# A helical minibinder for a PLU-1-like domain

A phenylalanine sits on a helix in the middle of the site we are looking at, with a histidine one turn away and polar and charged side chains farther out. It belongs to our target, a PLU-1-like domain protein from Leptospiraceae. Every complex here is a computer model, and every binding outcome is a prediction drawn from those models, with nothing measured.

Here is the target: MELPELETYFQTLTDLTDAIAVVNSPYESDFDFDIRQLEQYFADITSRPWETSDRDYFNLFSSHFTFHTKIVEEIIHEARRVLMPERRTYVKRLVAYHKHAEEWFAELQKKRRQFSQKDMVTA

And here is the starting design, a minibinder of 94 residues: PVRGVDIGAYRAIFLRELERMDAAGLSDEESDRRAGEIMAEQMREVLRIAGEELARDPDLTPEERRRELREVFREFVDAMIEAQREADRRRAAR

The binder meets the target with its second and third helices. From helix 2, Met39, Ala40 and Met43 gather around that central phenylalanine, the target's Phe67. From helix 3, the binder's Ile81 and Gln84 meet the target's His64. Each variant makes one replacement in the working design, our best so far, and is compared with it.

## The side of the site around Phe10 and Val22

With I81Y in place, the binder is predicted to bind much worse. Its Ile81, on helix 3, rests against the target's Phe10 and His64. Tyrosine keeps His64 but loses Phe10, and over on helix 2 the binder's Glu29 and Asp32 let go of the target's Gln109 and Ser62. I would infer that a long, flat ring cannot settle where the compact, branched isoleucine does.

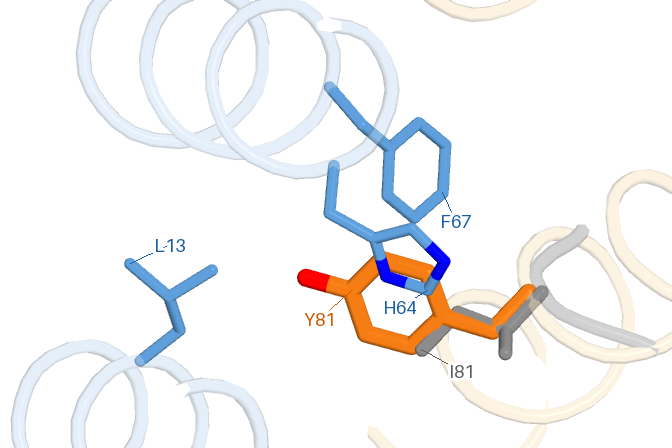
I81Y near the target's Leu13, His64 and Phe67, with the old binder laid onto the new pose, the old side chain gray, the new one orange and target residues blue. Dashes in these pictures mark polar contacts in a single prediction; the description keeps to bonds found in a majority of the models.

In the R70P variant, the binder's modelled hold on the target is far weaker. Arg70 of helix 3 lies against the target's Asp18, whereas proline only grazes Ala21 and Val22. The binder shifts, and helix 2 loses contacts with the target's Arg112, Gln109 and Ser62. Proline lacks the backbone hydrogen that a helix uses for bonding, so the cost may come from a distorted helix as well as from the missing arginine.

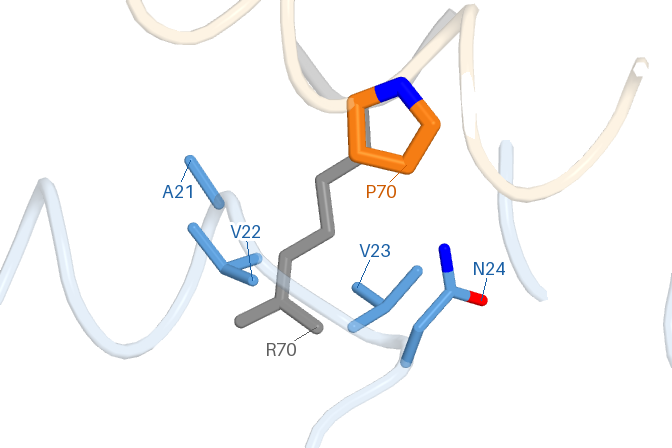
R70P near the target's Ala21, Val22 and Val23, with the old binder laid onto the new pose.

Introduced into the binder, L47V lowers the predicted affinity. Leu47 of helix 2 just brushes the target's Val22. Valine sits against Ala21 instead, while the binder's Gln84 loses touch with the target's Leu60. Valine is shorter and less at home in a helix, which may matter, but the local contacts offer no clear explanation.

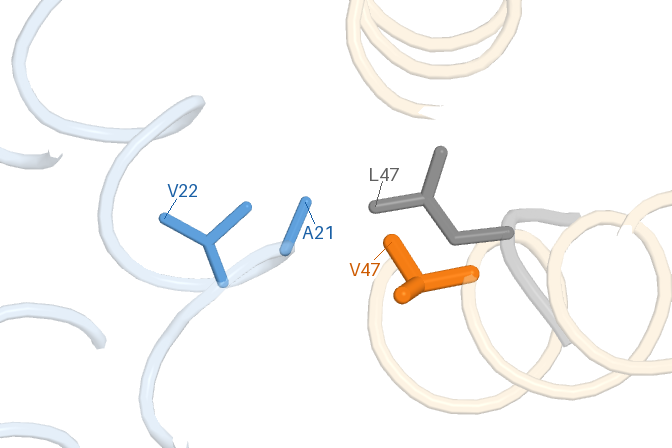
L47V beside the target's Ala21 and Val22.

## Along the helix from Phe67 to Asp56

Variant A40K, modelled against the target, shows a large loss in affinity. The binder's Ala40 fits against the target's Phe67 and Lys70. With lysine there, no reliable arrangement of the complex emerges, so we have no new contacts to read. A long, positive side chain plausibly crowds the spot and repels Lys70.

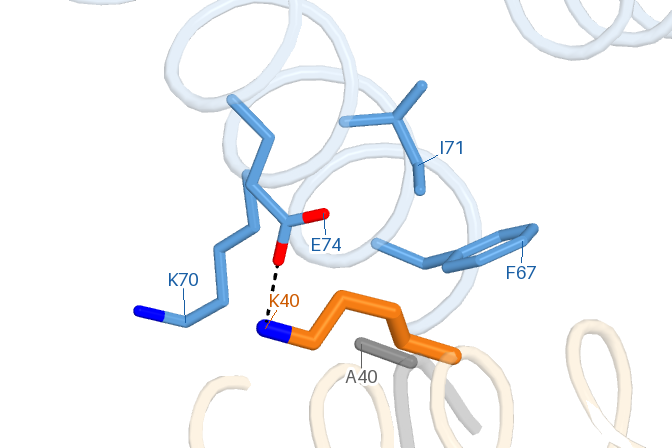
A40K with the target's Phe67, Lys70, Ile71 and Glu74.

With M80I in place, we expect much poorer binding. Met80 of helix 3 makes only glancing contact with the target's His64, yet the isoleucine version cannot be placed on the target with any certainty. So light a contact hardly accounts for that. Perhaps the flexible methionine fits among the binder's own helices in a way that a branched residue cannot.

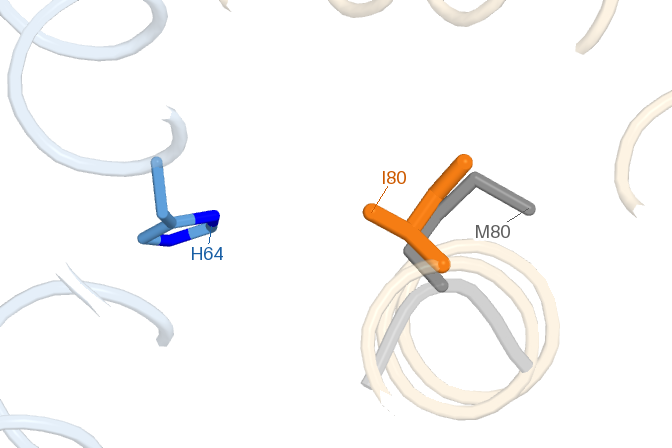
M80I beside the target's His64.

In the D88A variant, the predicted hold on the target is stronger. Asp88, late in helix 3, has no consistent partner, and alanine comes lightly up to the target's Asp56. Removing a negative charge near another probably eases repulsion, and alanine also suits a helix.

Helix 2 adjusts as well. The binder's Asp28 leaves the target's Arg112 for a salt bridge with Arg55, and its Asp32 gives up a hydrogen bond to Ser62 while settling against Asn59. We carry D88A forward in the working design.

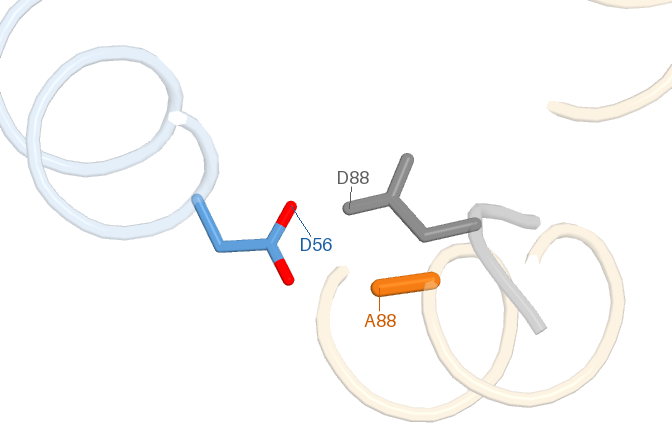
D88A beside the target's Asp56.

## The face opposite Ser63, His64 and Lys70

Introduced into the working design, A40P sharply reduces the computed affinity. At this stage the binder's Ala40 only skims the target's Phe67 and Lys70. Proline presses against His64 and Phe67, but with the binder in a different orientation, and it probably bends helix 2. Taken with the lysine result, this suggests that the position needs a residue both small and comfortable in a helix.

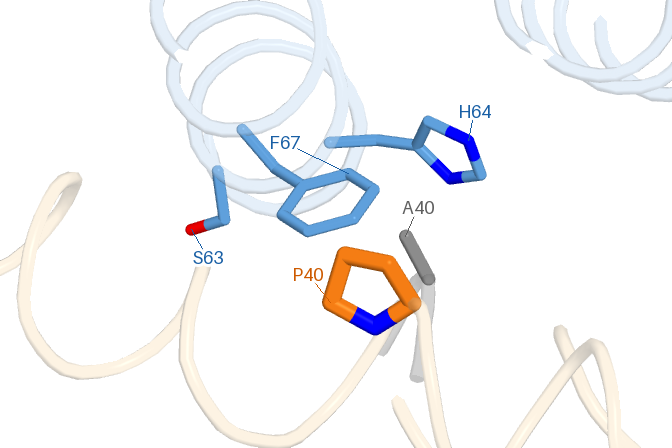
A40P near the target's Ser63, His64 and Phe67, with the old binder laid onto the new pose.

Variant M39L brings a large predicted loss in affinity. The binder's Met39 stretches across the target's Ser63, His64 and Phe67, and with leucine the complex has no dependable model. Both residues are hydrophobic, so shape is the likely issue: methionine is slender and flexible, while leucine is forked and reaches less far.

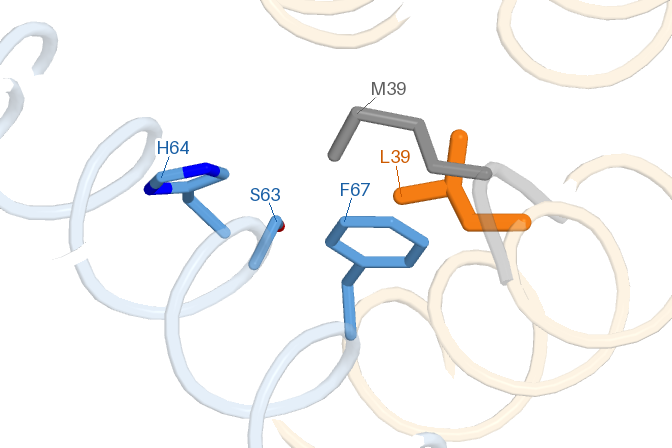
M39L with the target's Ser63, His64 and Phe67.

With E37K in place, the binder is expected to bind far less well. Glu37 of helix 2 lies against the target's Lys70, and a lysine in its place hardly reaches that residue. The binder's Asp32 regains its hydrogen bond to Ser62 but leaves Asn59, and its Asp28 sits less snugly against Arg55. The simplest reading is that we have swapped attraction to Lys70 for repulsion.

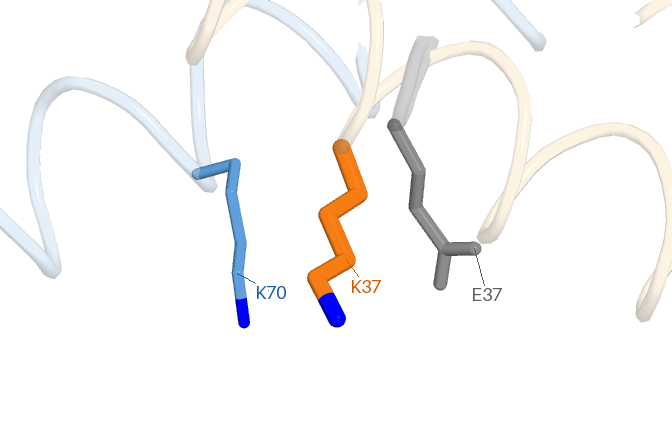
E37K beside the target's Lys70.

In the Q84N variant, the computed hold is much weaker. Gln84 of helix 3 lies along the target's Leu60 and hydrogen-bonds to Ser63 and His64. Asparagine offers the same amide on a side chain one carbon shorter, and it leaves the binder's placement uncertain. Hydrogen bonds are sensitive to distance and angle, so the amide probably needs glutamine's full reach.

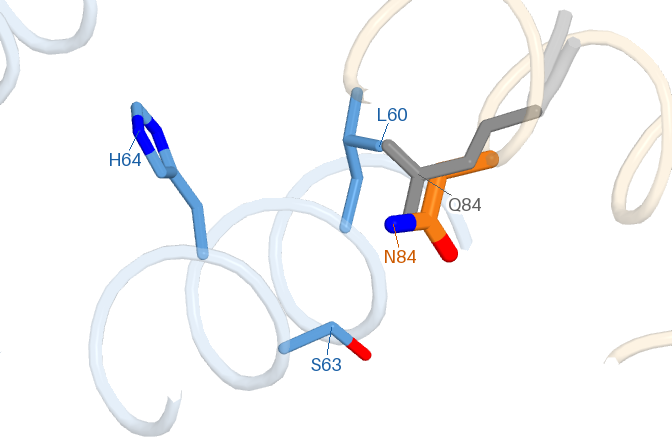
Q84N with the target's Leu60, Ser63 and His64.

Introduced into helix 2, M39Q gives a predicted affinity that is severely compromised. Glutamine keeps methionine's contact with the target's Phe67 but drops Ser63 and His64. The binder's Asp28 also loses its salt bridge to Arg55, and its Asp32 leaves Asn59. Leucine keeps the nonpolar character and glutamine roughly the length, and both fare badly, so this spot appears to need the two properties together.

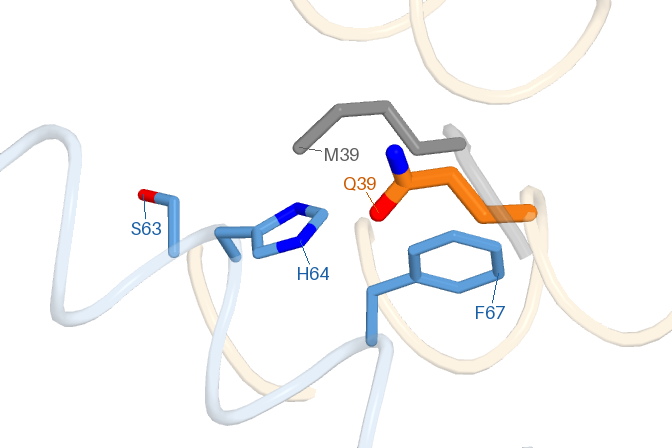
M39Q with the target's Ser63, His64 and Phe67.

## Near Arg55, Phe67 and Glu74

Variant D28S, modelled against the target, comes out with a steep loss in affinity. Asp28, early in helix 2, nestles against the target's Arg55 and Asn59 and forms a salt bridge with the arginine. The serine version yields no trustworthy complex. Short and uncharged, serine cannot supply that salt bridge, which may help anchor this end of the helix.

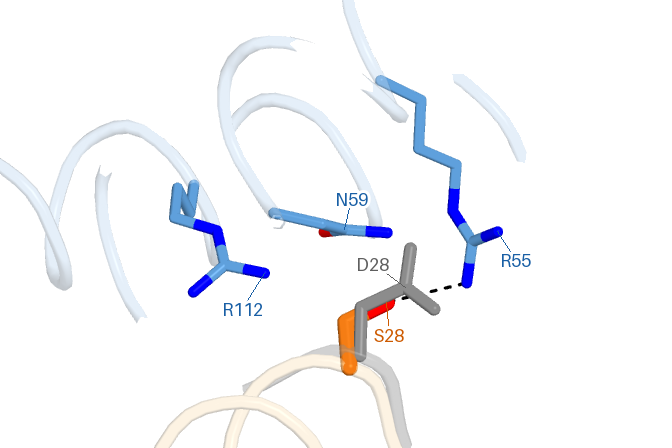
D28S with the target's Arg55, Asn59 and Arg112.

With F76W in place, predicted binding is much worse. Phe76 of helix 3 meets the target's Phe67, and so does tryptophan. The losses appear on helix 2, where the binder's Asp28 and Asp32 ease away from the target's Arg55 and Asn59. The larger ring may be nudging the binder out of its seat, so an intact local contact tells us little about the fit as a whole.

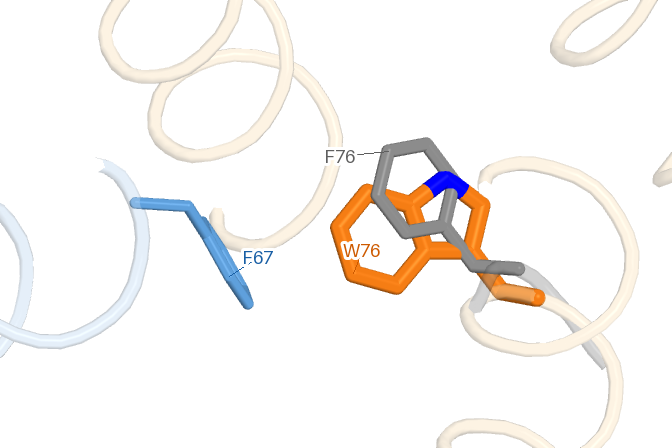
F76W beside the target's Phe67.

In the G36S variant, the binder's expected hold is far weaker. Gly36 of helix 2 lightly touches the target's Ser63, Thr66 and Phe67, and with serine the model settles on no convincing complex. Glycine has only a hydrogen for a side chain. I suspect that the helices pass so close here that even serine gets in the way.

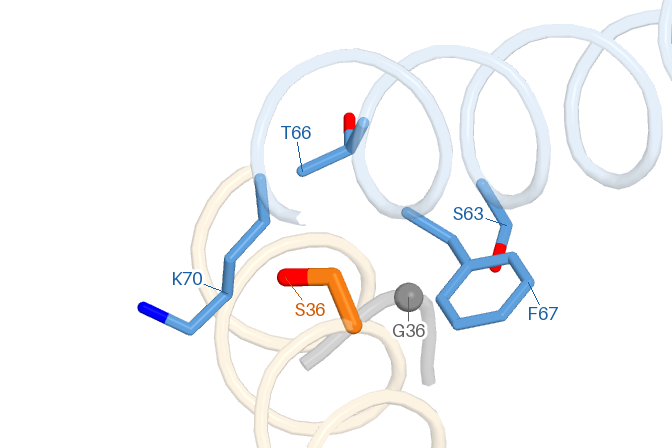
G36S with the target's Ser63, Thr66, Phe67 and Lys70.

Introduced into the binder, D32N improves the predicted affinity. Asp32 of helix 2 sits against the target's Asn59, Ser62 and Ser63, with a salt bridge to Arg112. Asparagine keeps those neighbours and exchanges the salt bridge for hydrogen bonds to Asn59 and Arg112. Its amide can both donate and accept hydrogen bonds, and is easier than a charge to take out of water, which may suit this mostly neutral, polar patch. D32N joins D88A in the working design.

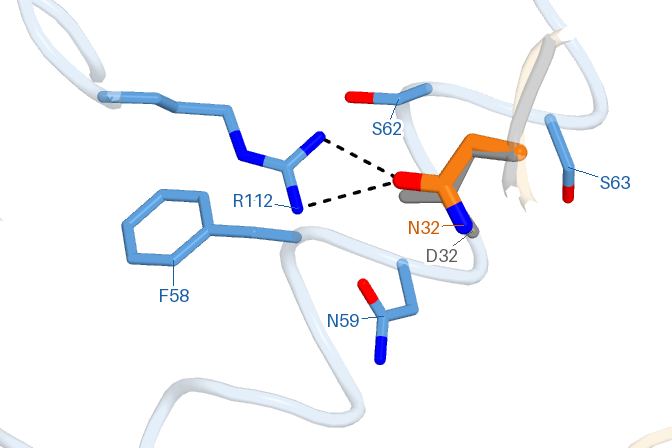
D32N with the target's Phe58, Asn59, Ser62, Ser63 and Arg112.

Variant R44Q shows essentially no change in predicted affinity. Arg44 of helix 2 forms a salt bridge with the target's Glu74, and glutamine stays in contact with that residue without the charge pairing. The bridge seems to add little overall, perhaps because water competes for both partners. The working design keeps arginine.

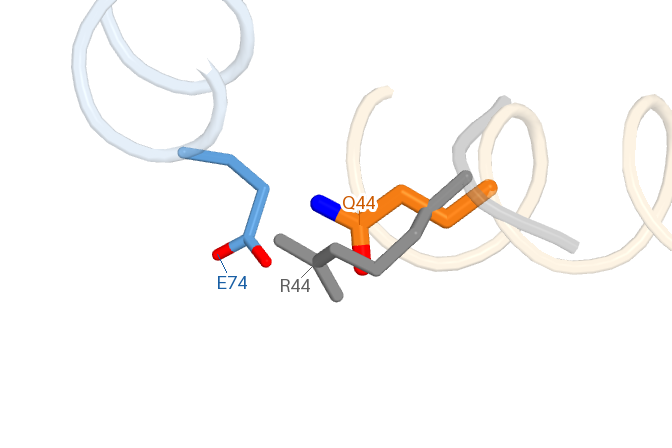
R44Q beside the target's Glu74.

With N32E in place, the binder is predicted to bind worse. Glutamate restores the salt bridge to the target's Arg112, hydrogen-bonds to Ser62 and Gln109, and reaches Phe105, while the binder's Ala40 closes against Phe67. However, asparagine's contact and hydrogen bond with Asn59 are gone. Both acids rank below asparagine here, which suggests that a neutral amide bonded to Asn59 is worth more than the charge pair. Asn32 stays.

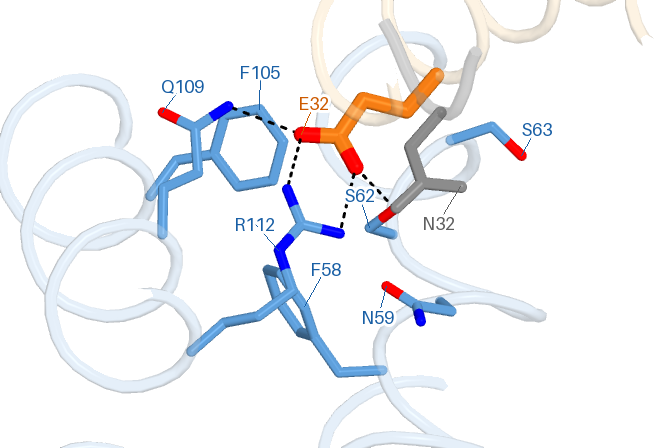
N32E with the target's Asn59, Ser62, Ser63, Phe105, Gln109 and Arg112.

## The whole interface

The best design overall carries D32N+D88A. Its predicted binding is far better than that of the starting design, and its interface is modelled with confidence.

Its sequence is: PVRGVDIGAYRAIFLRELERMDAAGLSDEESNRRAGEIMAEQMREVLRIAGEELARDPDLTPEERRRELREVFREFVDAMIEAQREAARRRAAR

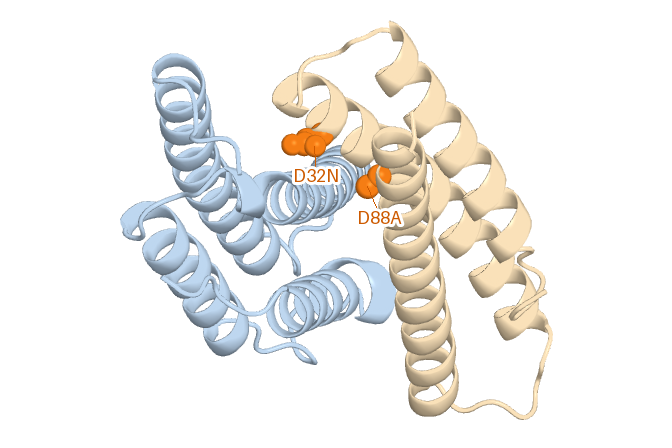
The final complex, with the target pale blue, the binder pale orange and the side chains changed by D32N+D88A as orange spheres.

So what does this target want? The predictions favor a closely fitted nonpolar centre around its Phe67 and His64. On the binder, that means a slender methionine at 39, phenylalanine at 76, a compact isoleucine at 81 reaching the target's Phe10, and very small residues at 36 and 40. The binder's Met80 and Leu47 are worth keeping despite their light contacts. Its Met43, Leu69 and Phe73 also line the interface, though no variant tests them.

Around that centre, the predictions favor polar groups matched to their partners in reach and charge. The binder does best with glutamine at 84 for the target's Ser63 and His64, asparagine at 32 for Asn59 and Arg112, and acids at 28 and 37 facing Arg55 and Lys70. Near the target's Asp56, alanine at 88 is preferred to an acid, while position 44 accepts arginine or glutamine.

The models argue against proline in the contacting helices, extra bulk or new branching in the centre, and like charges facing each other. They also warn against choosing a residue for its salt bridge alone, since at position 32 the neutral side chain has the best predicted binding.